Sequence variants of a minibinder against ribosome-binding factor A

The target is ribosome-binding factor A from an unclassified member of candidate division Zixibacteria: MKRFNRADRVKSQILRDIQTMLEQELAAKIKGMVTFTDVEISGDLRYATVYYSVLGQEEQKKQAAQYLGGIQKRVQSDLGSLLRLKHTPEIKFAFDPSIERGMRIEQLLNEIEQEKKQSGLDHS

The starting binder has 67 residues: QSYLYRIALRFLAQYSRLNYGILVDPDEDDSEAEWAERTLEDFFEWAEKNGYEDVAERMRAFLEEMQ

A model of the two together, with the target as the first chain:
């Protein structure tokens, strides 16, 4: 595939780097689970919107939005160092509207956690 | 749908990393979905060997429903 353009490569790198960079930090700060789902970059590469989703209640979603909003400049700086871009895009985080699917995943994971607590009382 | 399936992969891979210690570094060429798939393949293999086959099967069934 030789149709990879520069914007697609930058989007892919930003998404991977942000996930690996923030995953443990967010797990320590937010009781829900925050996952980054997509990146959109302006055509001039000056702005990047990083989409995220949250498995949790409304309180965890509010906490994630507040926390991510507070670290935007740090994340931009860290990405600039990591990606070695001539101009590091300004980072904004936006909630992913696919939350309905995320809630179904939360239900799955809650069921798995409940089985672990019961120590296999009904394990067959 | 492909987009929702990729989101599910990412959530389950993340869950595997945080709750079972599955560590798979992304390759330079990996998309997020490819990295998630490799992580989950590693988790499924680990789960079968360590008594968590039921968890792996539930995750696979969920992913099949998302397709």
């Amino acid at each position: 595939m030789k149709r990879f353009n520069r914007a697609d490569r930058v989007k892919s790198q930003i998404l991977r780097d942000i996930q690996t960079m923030l995953e443990q930090e967010l797990a320590a700060k937010i009781k829900g689970m925050v996952t980054f789902t997509d990146v959109e970059i302006s055509g001039d590469l000056r702005y990047a919107t990083v989409y995220y989703s949250v498995l949790g209640q409304e309180e965890q979603k509010k906490q994630a939005a507040q926390y991510l909003g507070g670290i935007q400049k740090r994340v931009q700086s860290d990405l600039g160092s990591l990606l070695r871009l001539k101009h590091t895009p300004e980072i904004k985080f936006a909630f992913d509207p696919s939350i309905e699917r995320g809630m179904r995943i939360e239900q799955l994971l809650n069921e798995i956690e409940q089985e672990k607590k019961q120590s296999g009382l009904d394990h067959s | 749908q492909s987009y929702l399936y990729r989101i599910a992969l990412r959530f389950l891979a993340q869950y595997s990393r945080l709750n079972y210690g599955i560590l798979v570094d992304p390759d330079e060429d990996d998309s997020e979905a490819e990295w998630a798939e490799r992580t989950l393949e590693d988790f499924f293999e680990w789960a079968e060997k360590n008594g968590y086959e039921d968890v792996a099967e539930r995750m696979r069934a969920f992913l099949e429903e998302m397709q």

The site has three parts. In the middle, the binder's first helix lies across target strands carrying Met33, Thr35, Thr37 and Leu55. On one side, a target helix presents Arg16, Gln19, Thr20 and Glu23 to the binder's first two helices and the loop between them. On the other, target Ile105, Leu108, Leu109 and Ile112 form a hydrophobic helical face that meets the binder's first and third helices.

All structures and outcomes here are computed by a structure prediction model, and none is measured in the laboratory. Each step mutates the parent sequence, meaning the best binder so far, and is compared with it.

Step 1. Gln14→Trp with Glu28→Tyr greatly reduces predicted binding. In the parent, binder Gln14 hydrogen bonds to target Gln19, Thr35 and the backbone of Val34, while the backbone of binder Glu28 bonds to target Arg16. The variant cannot be placed reliably on the target. A bulky indole could hardly reproduce the bonds of a glutamine amide, which both donates and accepts, so position 14 is the likelier cause, although it is not tested alone.

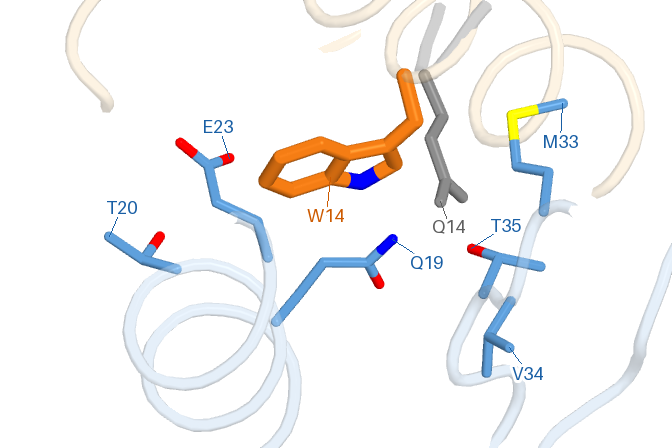
Gln14→Trp near target Gln19, Val34 and Thr35, with the old side chain gray, the new one orange and target residues blue. These views use one predicted model apiece and draw its polar contacts as dashes; the discussion ignores those that don't recur across predictions.

Step 2. With Leu12→Asp and Asp30→Phe, predicted binding is sharply reduced. Binder Leu12 originally grazes target Ile105, Leu108 and Leu109, and the backbone of binder Asp30 hydrogen bonds to target Arg16. No dependable complex emerges for the variant. A charge beside that hydrophobic face could be costly, as could a ring that disturbs the loop.

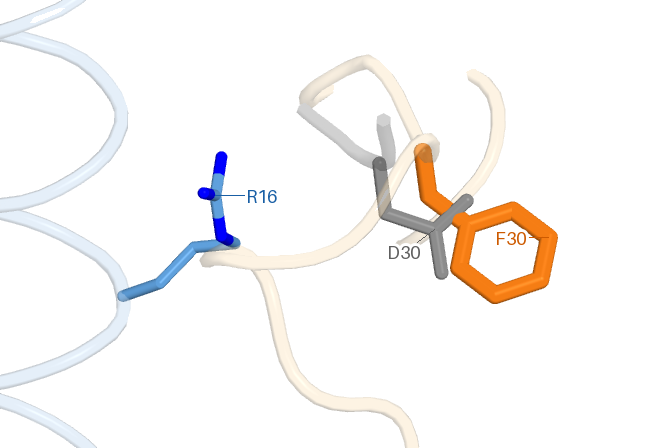
Asp30→Phe beside target Arg16, with the variant laid onto the parent's pose.

Step 3. Ser31→Asn and Trp35→Lys together leave predicted binding much reduced. Binder Trp35 rests on target Gln19 and Thr20 in the parent, whereas binder Ser31 only brushes target Ser12. The new contacts are too uncertain to read. Losing the broad aromatic surface is a plausible cause, but the loop mutation may also contribute.

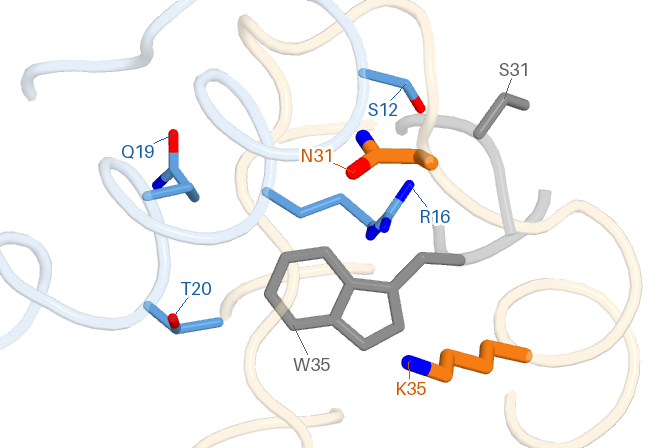
Trp35→Lys and Ser31→Asn overlaid on the parent's pose, with target Ser12, Arg16, Gln19 and Thr20.

Step 4. After Glu28→Asp and Val55→Trp, predicted binding is about unchanged. The binder nevertheless shifts. Its residue 55 leaves target Ile112 to lie against target Leu55, Ile99, Glu100 and Met103 and bond to the backbone of Gly56. Meanwhile, binder residue 28 lets go of target Arg16, and binder Arg10 loses target Thr37. Gains and losses appear to cancel, and the parent sequence stays.

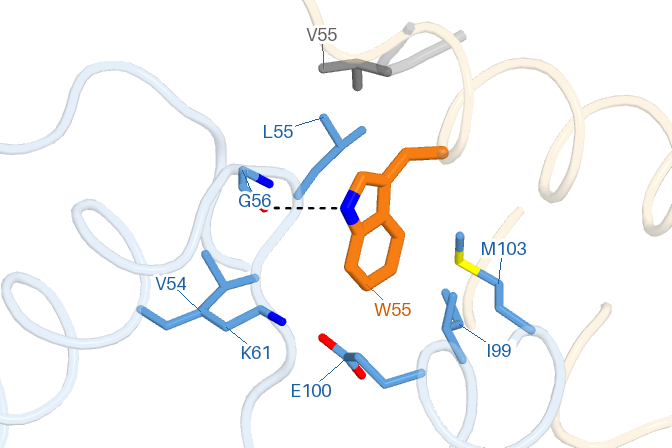
Val55→Trp among target Leu55, Gly56, Ile99, Glu100 and Met103, with the parent laid onto the new pose.

Step 5. Glu28→Trp leaves predicted binding essentially unchanged. The backbone hydrogen bond from this loop position to target Arg16 gives way to a glancing contact. Since such a different residue is tolerated, the glutamate side chain probably adds little to the interface. The mutation is not kept.

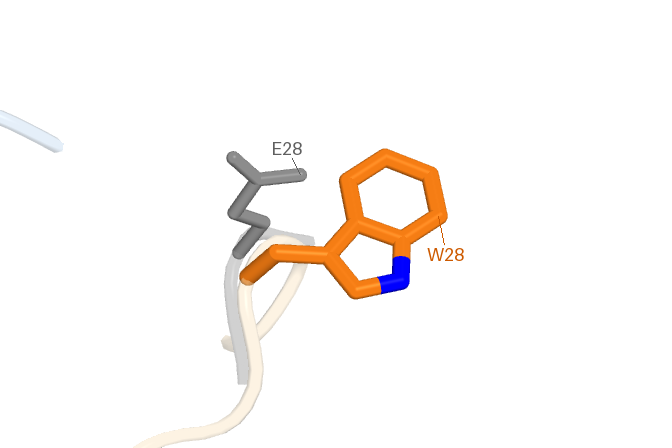
Glu28→Trp, with no target residue close enough to be drawn.

Step 6. For Met66→Glu, predicted binding is much the same. The methionine, at the end of the third helix, only skims target Arg104, and the glutamate finds no lasting partner despite its complementary charge. Elsewhere, binder Glu34 gains a salt bridge to target Lys2, while binder Glu32 stops packing against target Arg16. The parent sequence is retained.

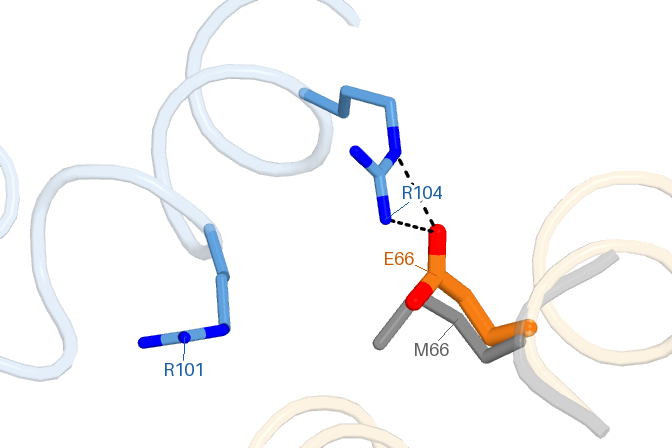
Met66→Glu with target Arg101 and Arg104.

Step 7. Combining Phe11→Leu with Arg17→Trp strongly reduces predicted binding. In the parent, binder Phe11 sits among target Met33, Thr35, Ser53, Leu55 and Ile105, and binder Arg17 forms a salt bridge with target Glu23. The variant has no trustworthy bound arrangement. Tryptophan cannot keep the charge pair, and leucine may fit the central pocket poorly, but the two effects cannot be separated.

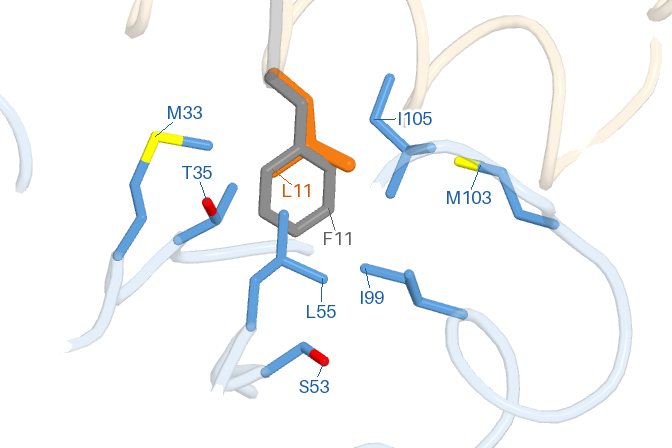
Phe11→Leu among target Met33, Thr35, Ser53, Leu55 and Ile105.

Step 8. Asn19→Lys makes no clear difference to predicted binding. The asparagine lies just within reach of target Glu113, yet the lysine forms no steady contact there. Binder Leu4 picks up target Met103, and binder Glu32 loses its bond to the backbone of target Arg16. A nearby opposite charge does not guarantee a salt bridge, and the mutation is left behind.

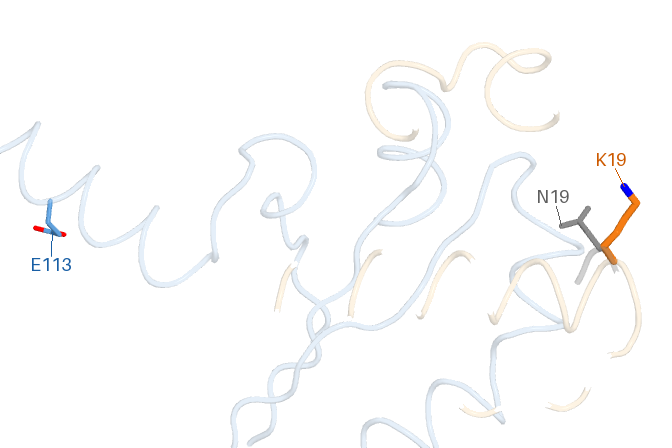
Asn19→Lys with target Glu113.

Step 9. With Arg17→Lys and Glu32→Trp, predicted binding is reduced. Binder Lys17 preserves the salt bridge to target Glu23, but Trp32 loses the contacts that glutamate makes with target Leu15 and Arg16. The binder shifts, gaining some contact with the strands while its Phe11 and Tyr15 part from target Ile105 and Leu109, respectively. This suggests that tryptophan is too bulky at position 32, though a cost from lysine is not excluded.

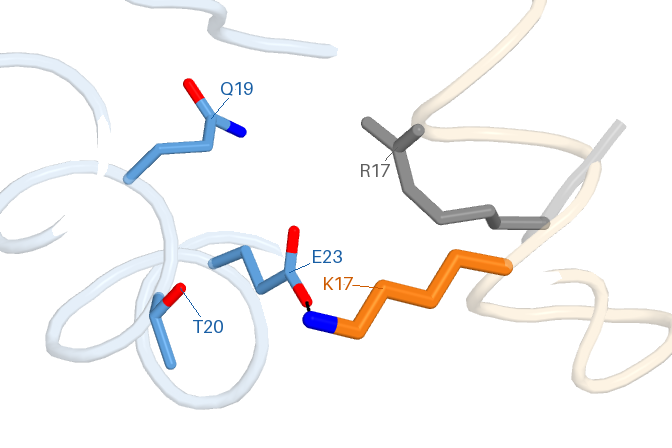
Arg17→Lys with target Gln19, Thr20 and Glu23.

Step 10. Asp54→Asn leaves predicted binding effectively unchanged. Neither residue makes a persistent target contact from this position in the third helix, which probably explains why removing the charge matters little. Binder Glu32 loses its bond to the backbone of target Arg16 without evident cost. The starting binder is still the parent sequence.

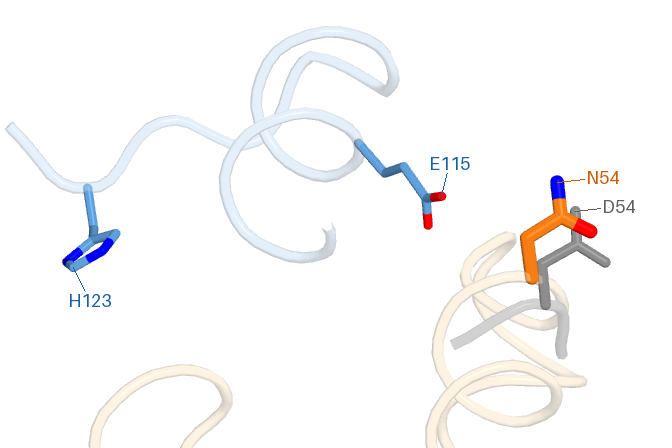
Asp54→Asn with target Glu115 and His123.

Step 11. Phe11→Met greatly improves predicted binding. Methionine keeps the contacts with target Met33, Thr35 and Ile105 and adds Ile99. Target Ser53 and Leu55 drop away, although Leu55 returns in later models. Nearby, binder Leu4 gains target Gly102 and Met103, and binder Ile7 also reaches Met103. A flexible, unbranched hydrophobic chain may fit between the target's strands and helix better than a rigid ring does. This variant becomes the parent sequence.

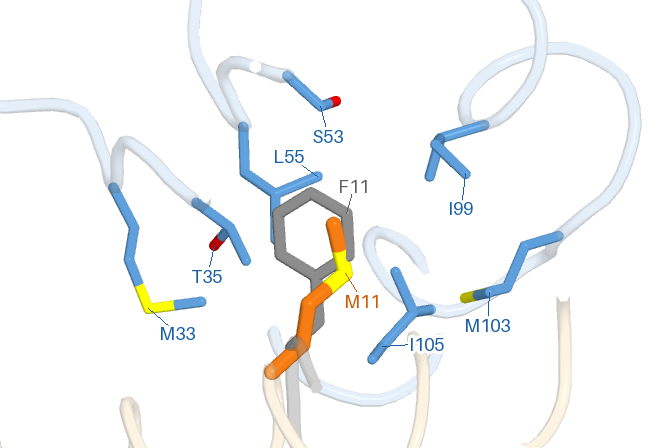
Phe11→Met among target Met33, Thr35, Leu55, Ile99 and Ile105.

Step 12. With Arg10→Leu, predicted binding is improved. The arginine lies against target Leu15 and Thr37 and bonds to the Thr37 backbone, whereas leucine only grazes target Thr35, Phe36 and Thr37. Binder Arg6 now supplies the bond to that backbone, while binder Asp27 and Trp35 lose contacts with target Arg16 and Thr20, respectively. The contacts alone do not explain the gain, but leucine may avoid the cost of partly burying a charge. Leu10 joins Met11 in the parent sequence.

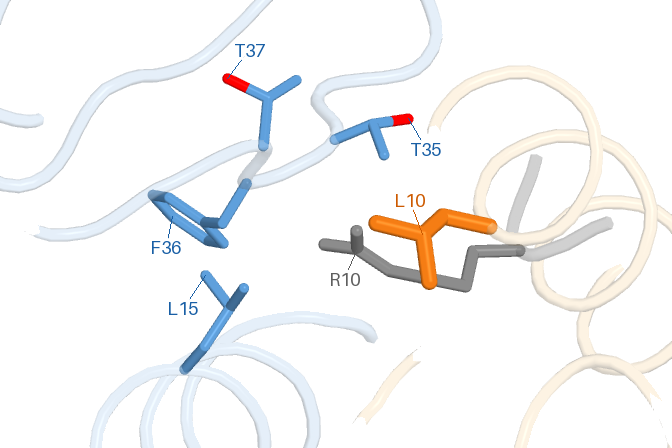
Arg10→Leu with target Leu15, Thr35, Phe36 and Thr37.

Step 13. Tyr20→Ala reduces predicted binding severely. The tyrosine makes only marginal contact with target Ile112 and Lys116, yet without it no convincing complex is modelled. Such light contacts do not account for the loss. The ring may instead support the binder's own fold, which a methyl group could not do as well.

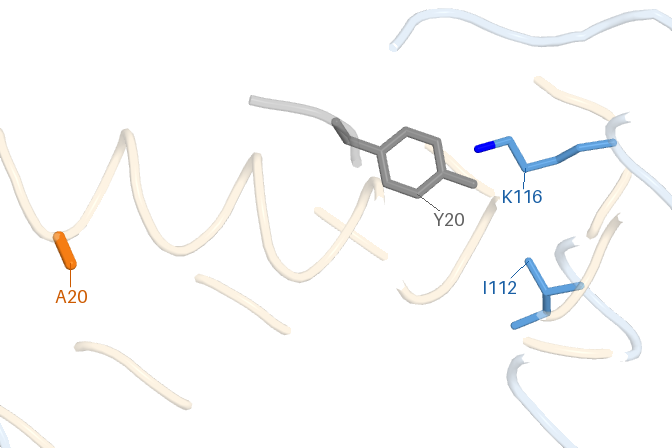
Tyr20→Ala overlaid on the parent's pose, with target Ile112 and Lys116.

Step 14. Under Arg6→Gln and Ser31→Thr, predicted binding is greatly reduced. In the parent, binder Arg6 bonds to the backbone of target Thr37, and binder Ser31 lightly meets target Ser12 and Arg16. The variant's placement is uncertain. Glutamine may be too short to keep the bond, or branched threonine may strain the loop, and neither is tested alone.

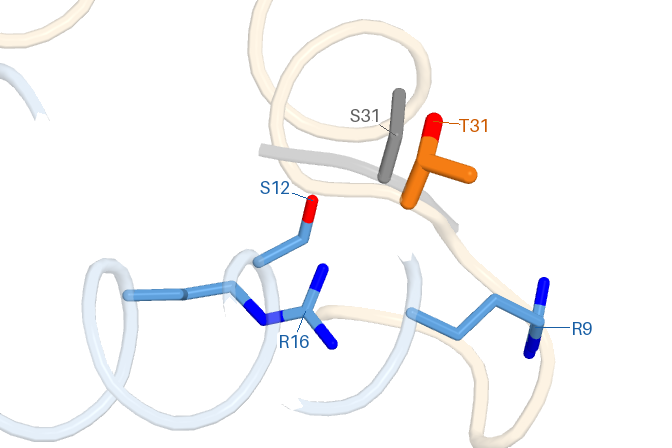
Ser31→Thr with target Arg9, Ser12 and Arg16.

Step 15. Met11→Asp brings a large reduction in predicted binding. Methionine nestles among target Met33, Thr35, Leu55, Ile99 and Ile105, while the aspartate variant finds no reliable position. A short carboxylate would leave this mostly hydrophobic pocket underfilled and shed water with no positive partner in return, which likely explains the result.

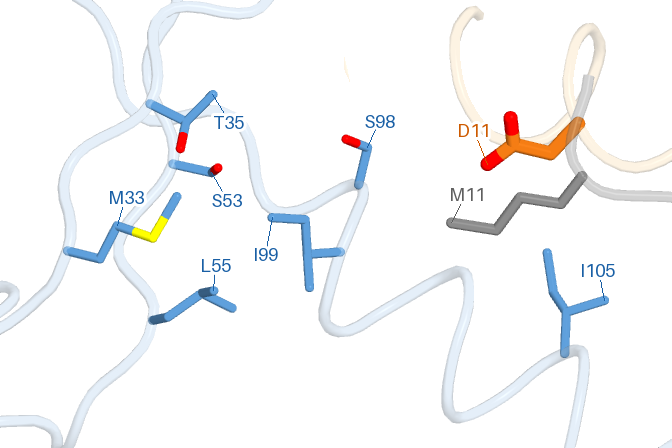
Met11→Asp among target Met33, Thr35, Leu55, Ile99 and Ile105.

Step 16. Arg6→Glu paired with Phe62→Tyr sharply reduces predicted binding. A glutamate side chain cannot donate the hydrogen bond that binder Arg6 gives to the backbone of target Thr37. Binder Phe62 rests against target Met103, Arg104, Ile105 and Leu108, where an added hydroxyl might be hard to accommodate. With no credible structure of the new complex, either mutation could be responsible.

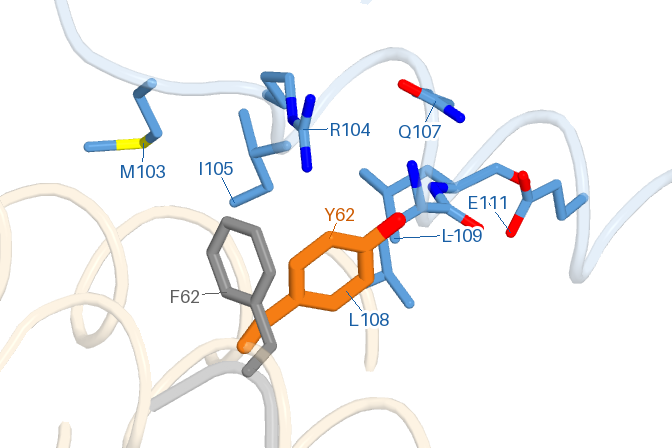
Phe62→Tyr overlaid on the parent's pose, with target Met103, Arg104, Ile105 and Leu108.

Step 17. After Ser31→Asp, predicted binding is about unchanged. Aspartate trades faint contacts with target Ser12 and Arg16 for a salt bridge with target Arg3, and binder Glu65 pairs with target Arg104. Binder Tyr3 and Phe62 lose packing against target Asp38 and Met103, respectively. Exposed salt bridges often add little because water competes for both charges, which may apply here. The parent sequence keeps serine.

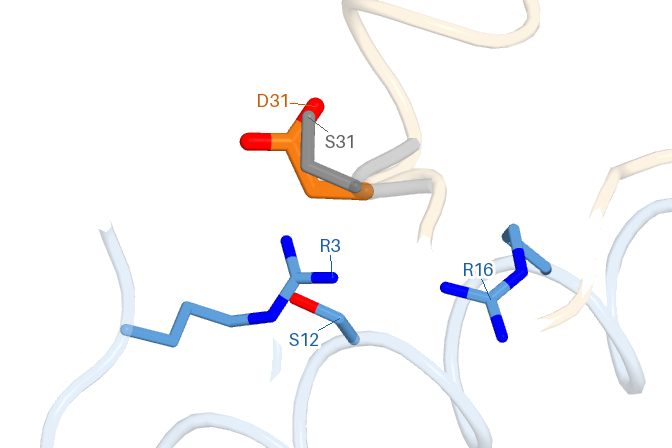
Ser31→Asp with target Arg3, Ser12 and Arg16.

Step 18. Ser31→Glu leaves predicted binding far lower. Serine's contacts with target Ser12 and Arg16 are slight, and the variant cannot be positioned with confidence, so the contacts offer no explanation. Because aspartate is tolerated, negative charge alone is an unlikely cause. Serine and aspartate are both good at capping the start of a helix, and the longer glutamate may fail in that role just ahead of the binder's second helix.

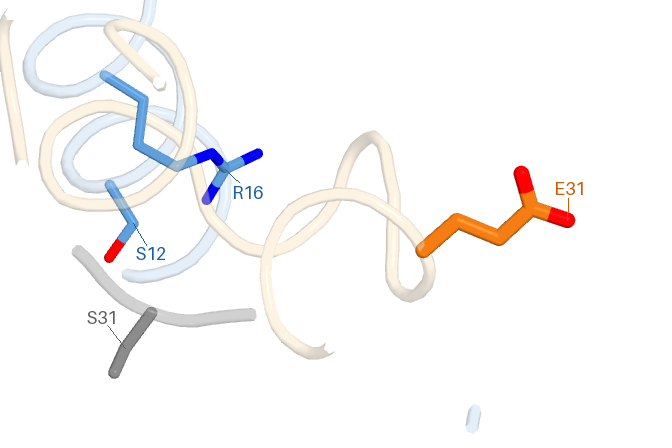
Ser31→Glu overlaid on the parent's pose, with target Ser12 and Arg16.

Step 19. Glu32→Leu together with Glu34→Asp improves predicted binding. Binder Leu32 gives up a hydrogen bond to target Ser12, keeps the packing against Leu15 and Arg16, and extends it to Gln19. Binder Asp27 and Trp35 regain target Arg16 and Thr20, respectively, although Trp35 loses target Arg16 and binder Ile7 loses target Ile99. Residue 34 has no steady target contact before or after. Better nonpolar packing at position 32 is a reasonable inference, but the gain belongs to the pair, and both are carried forward.

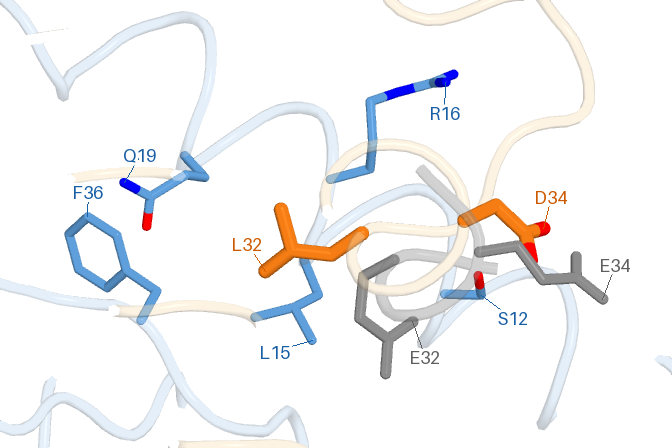
Glu32→Leu and Glu34→Asp with target Ser12, Leu15, Arg16 and Gln19.

The best design overall carries Arg10→Leu, Phe11→Met, Glu32→Leu and Glu34→Asp. Its interface is modelled with confidence, and its predicted binding is greatly improved over the start.

Its sequence is: QSYLYRIALLMLAQYSRLNYGILVDPDEDDSLADWAERTLEDFFEWAEKNGYEDVAERMRAFLEEMQ

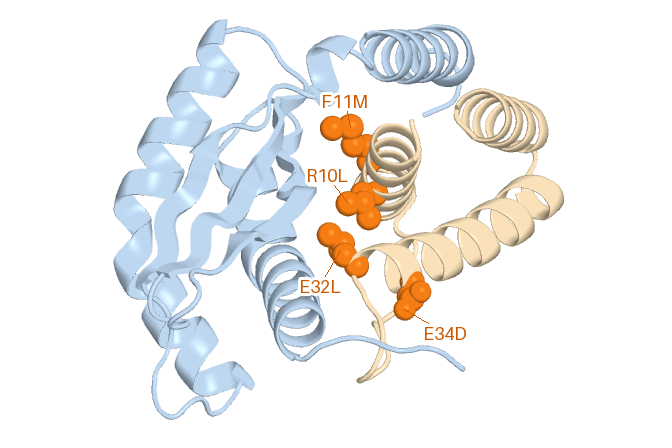
The whole final complex, with the target pale blue, the binder pale orange and the side chains that differ from the start as orange spheres.

The predictions favor a binder whose first helix brings a hydrophobic center and polar anchors to the target's strands. Position 11 gives the clearest lesson: in the pocket lined by target Met33, Leu55, Ile99 and Ile105, flexible methionine does far better than phenylalanine or aspartate. Leucine is preferred to arginine at position 10, with binder Arg6 available to bond to the backbone of target Thr37. The best design also keeps Gln14 for its hydrogen bonds to target Gln19, Val34 and Thr35, and a positive residue at 17 opposite target Glu23, although positions 6, 14 and 17 are tested only in paired mutations.

On the flanks, the predictions favor nonpolar side chains against both helical faces. Binder Leu32 and Trp35 cover the stretch from target Leu15 to Thr20, while the loop backbone holds target Arg16. Binder Leu12, Tyr15, Val55, Met59 and Phe62 cover the face from target Ile105 to Ile112. Light contact does not make a position free to change, since the models favor keeping Tyr20 and a short serine or aspartate at 31. They argue against aspartate at 11, alanine at 20, glutamate at 31 and, less certainly, tryptophan at 14, 17 or 32. New charges at the rim, as at binder positions 19 and 66, bring no predicted benefit.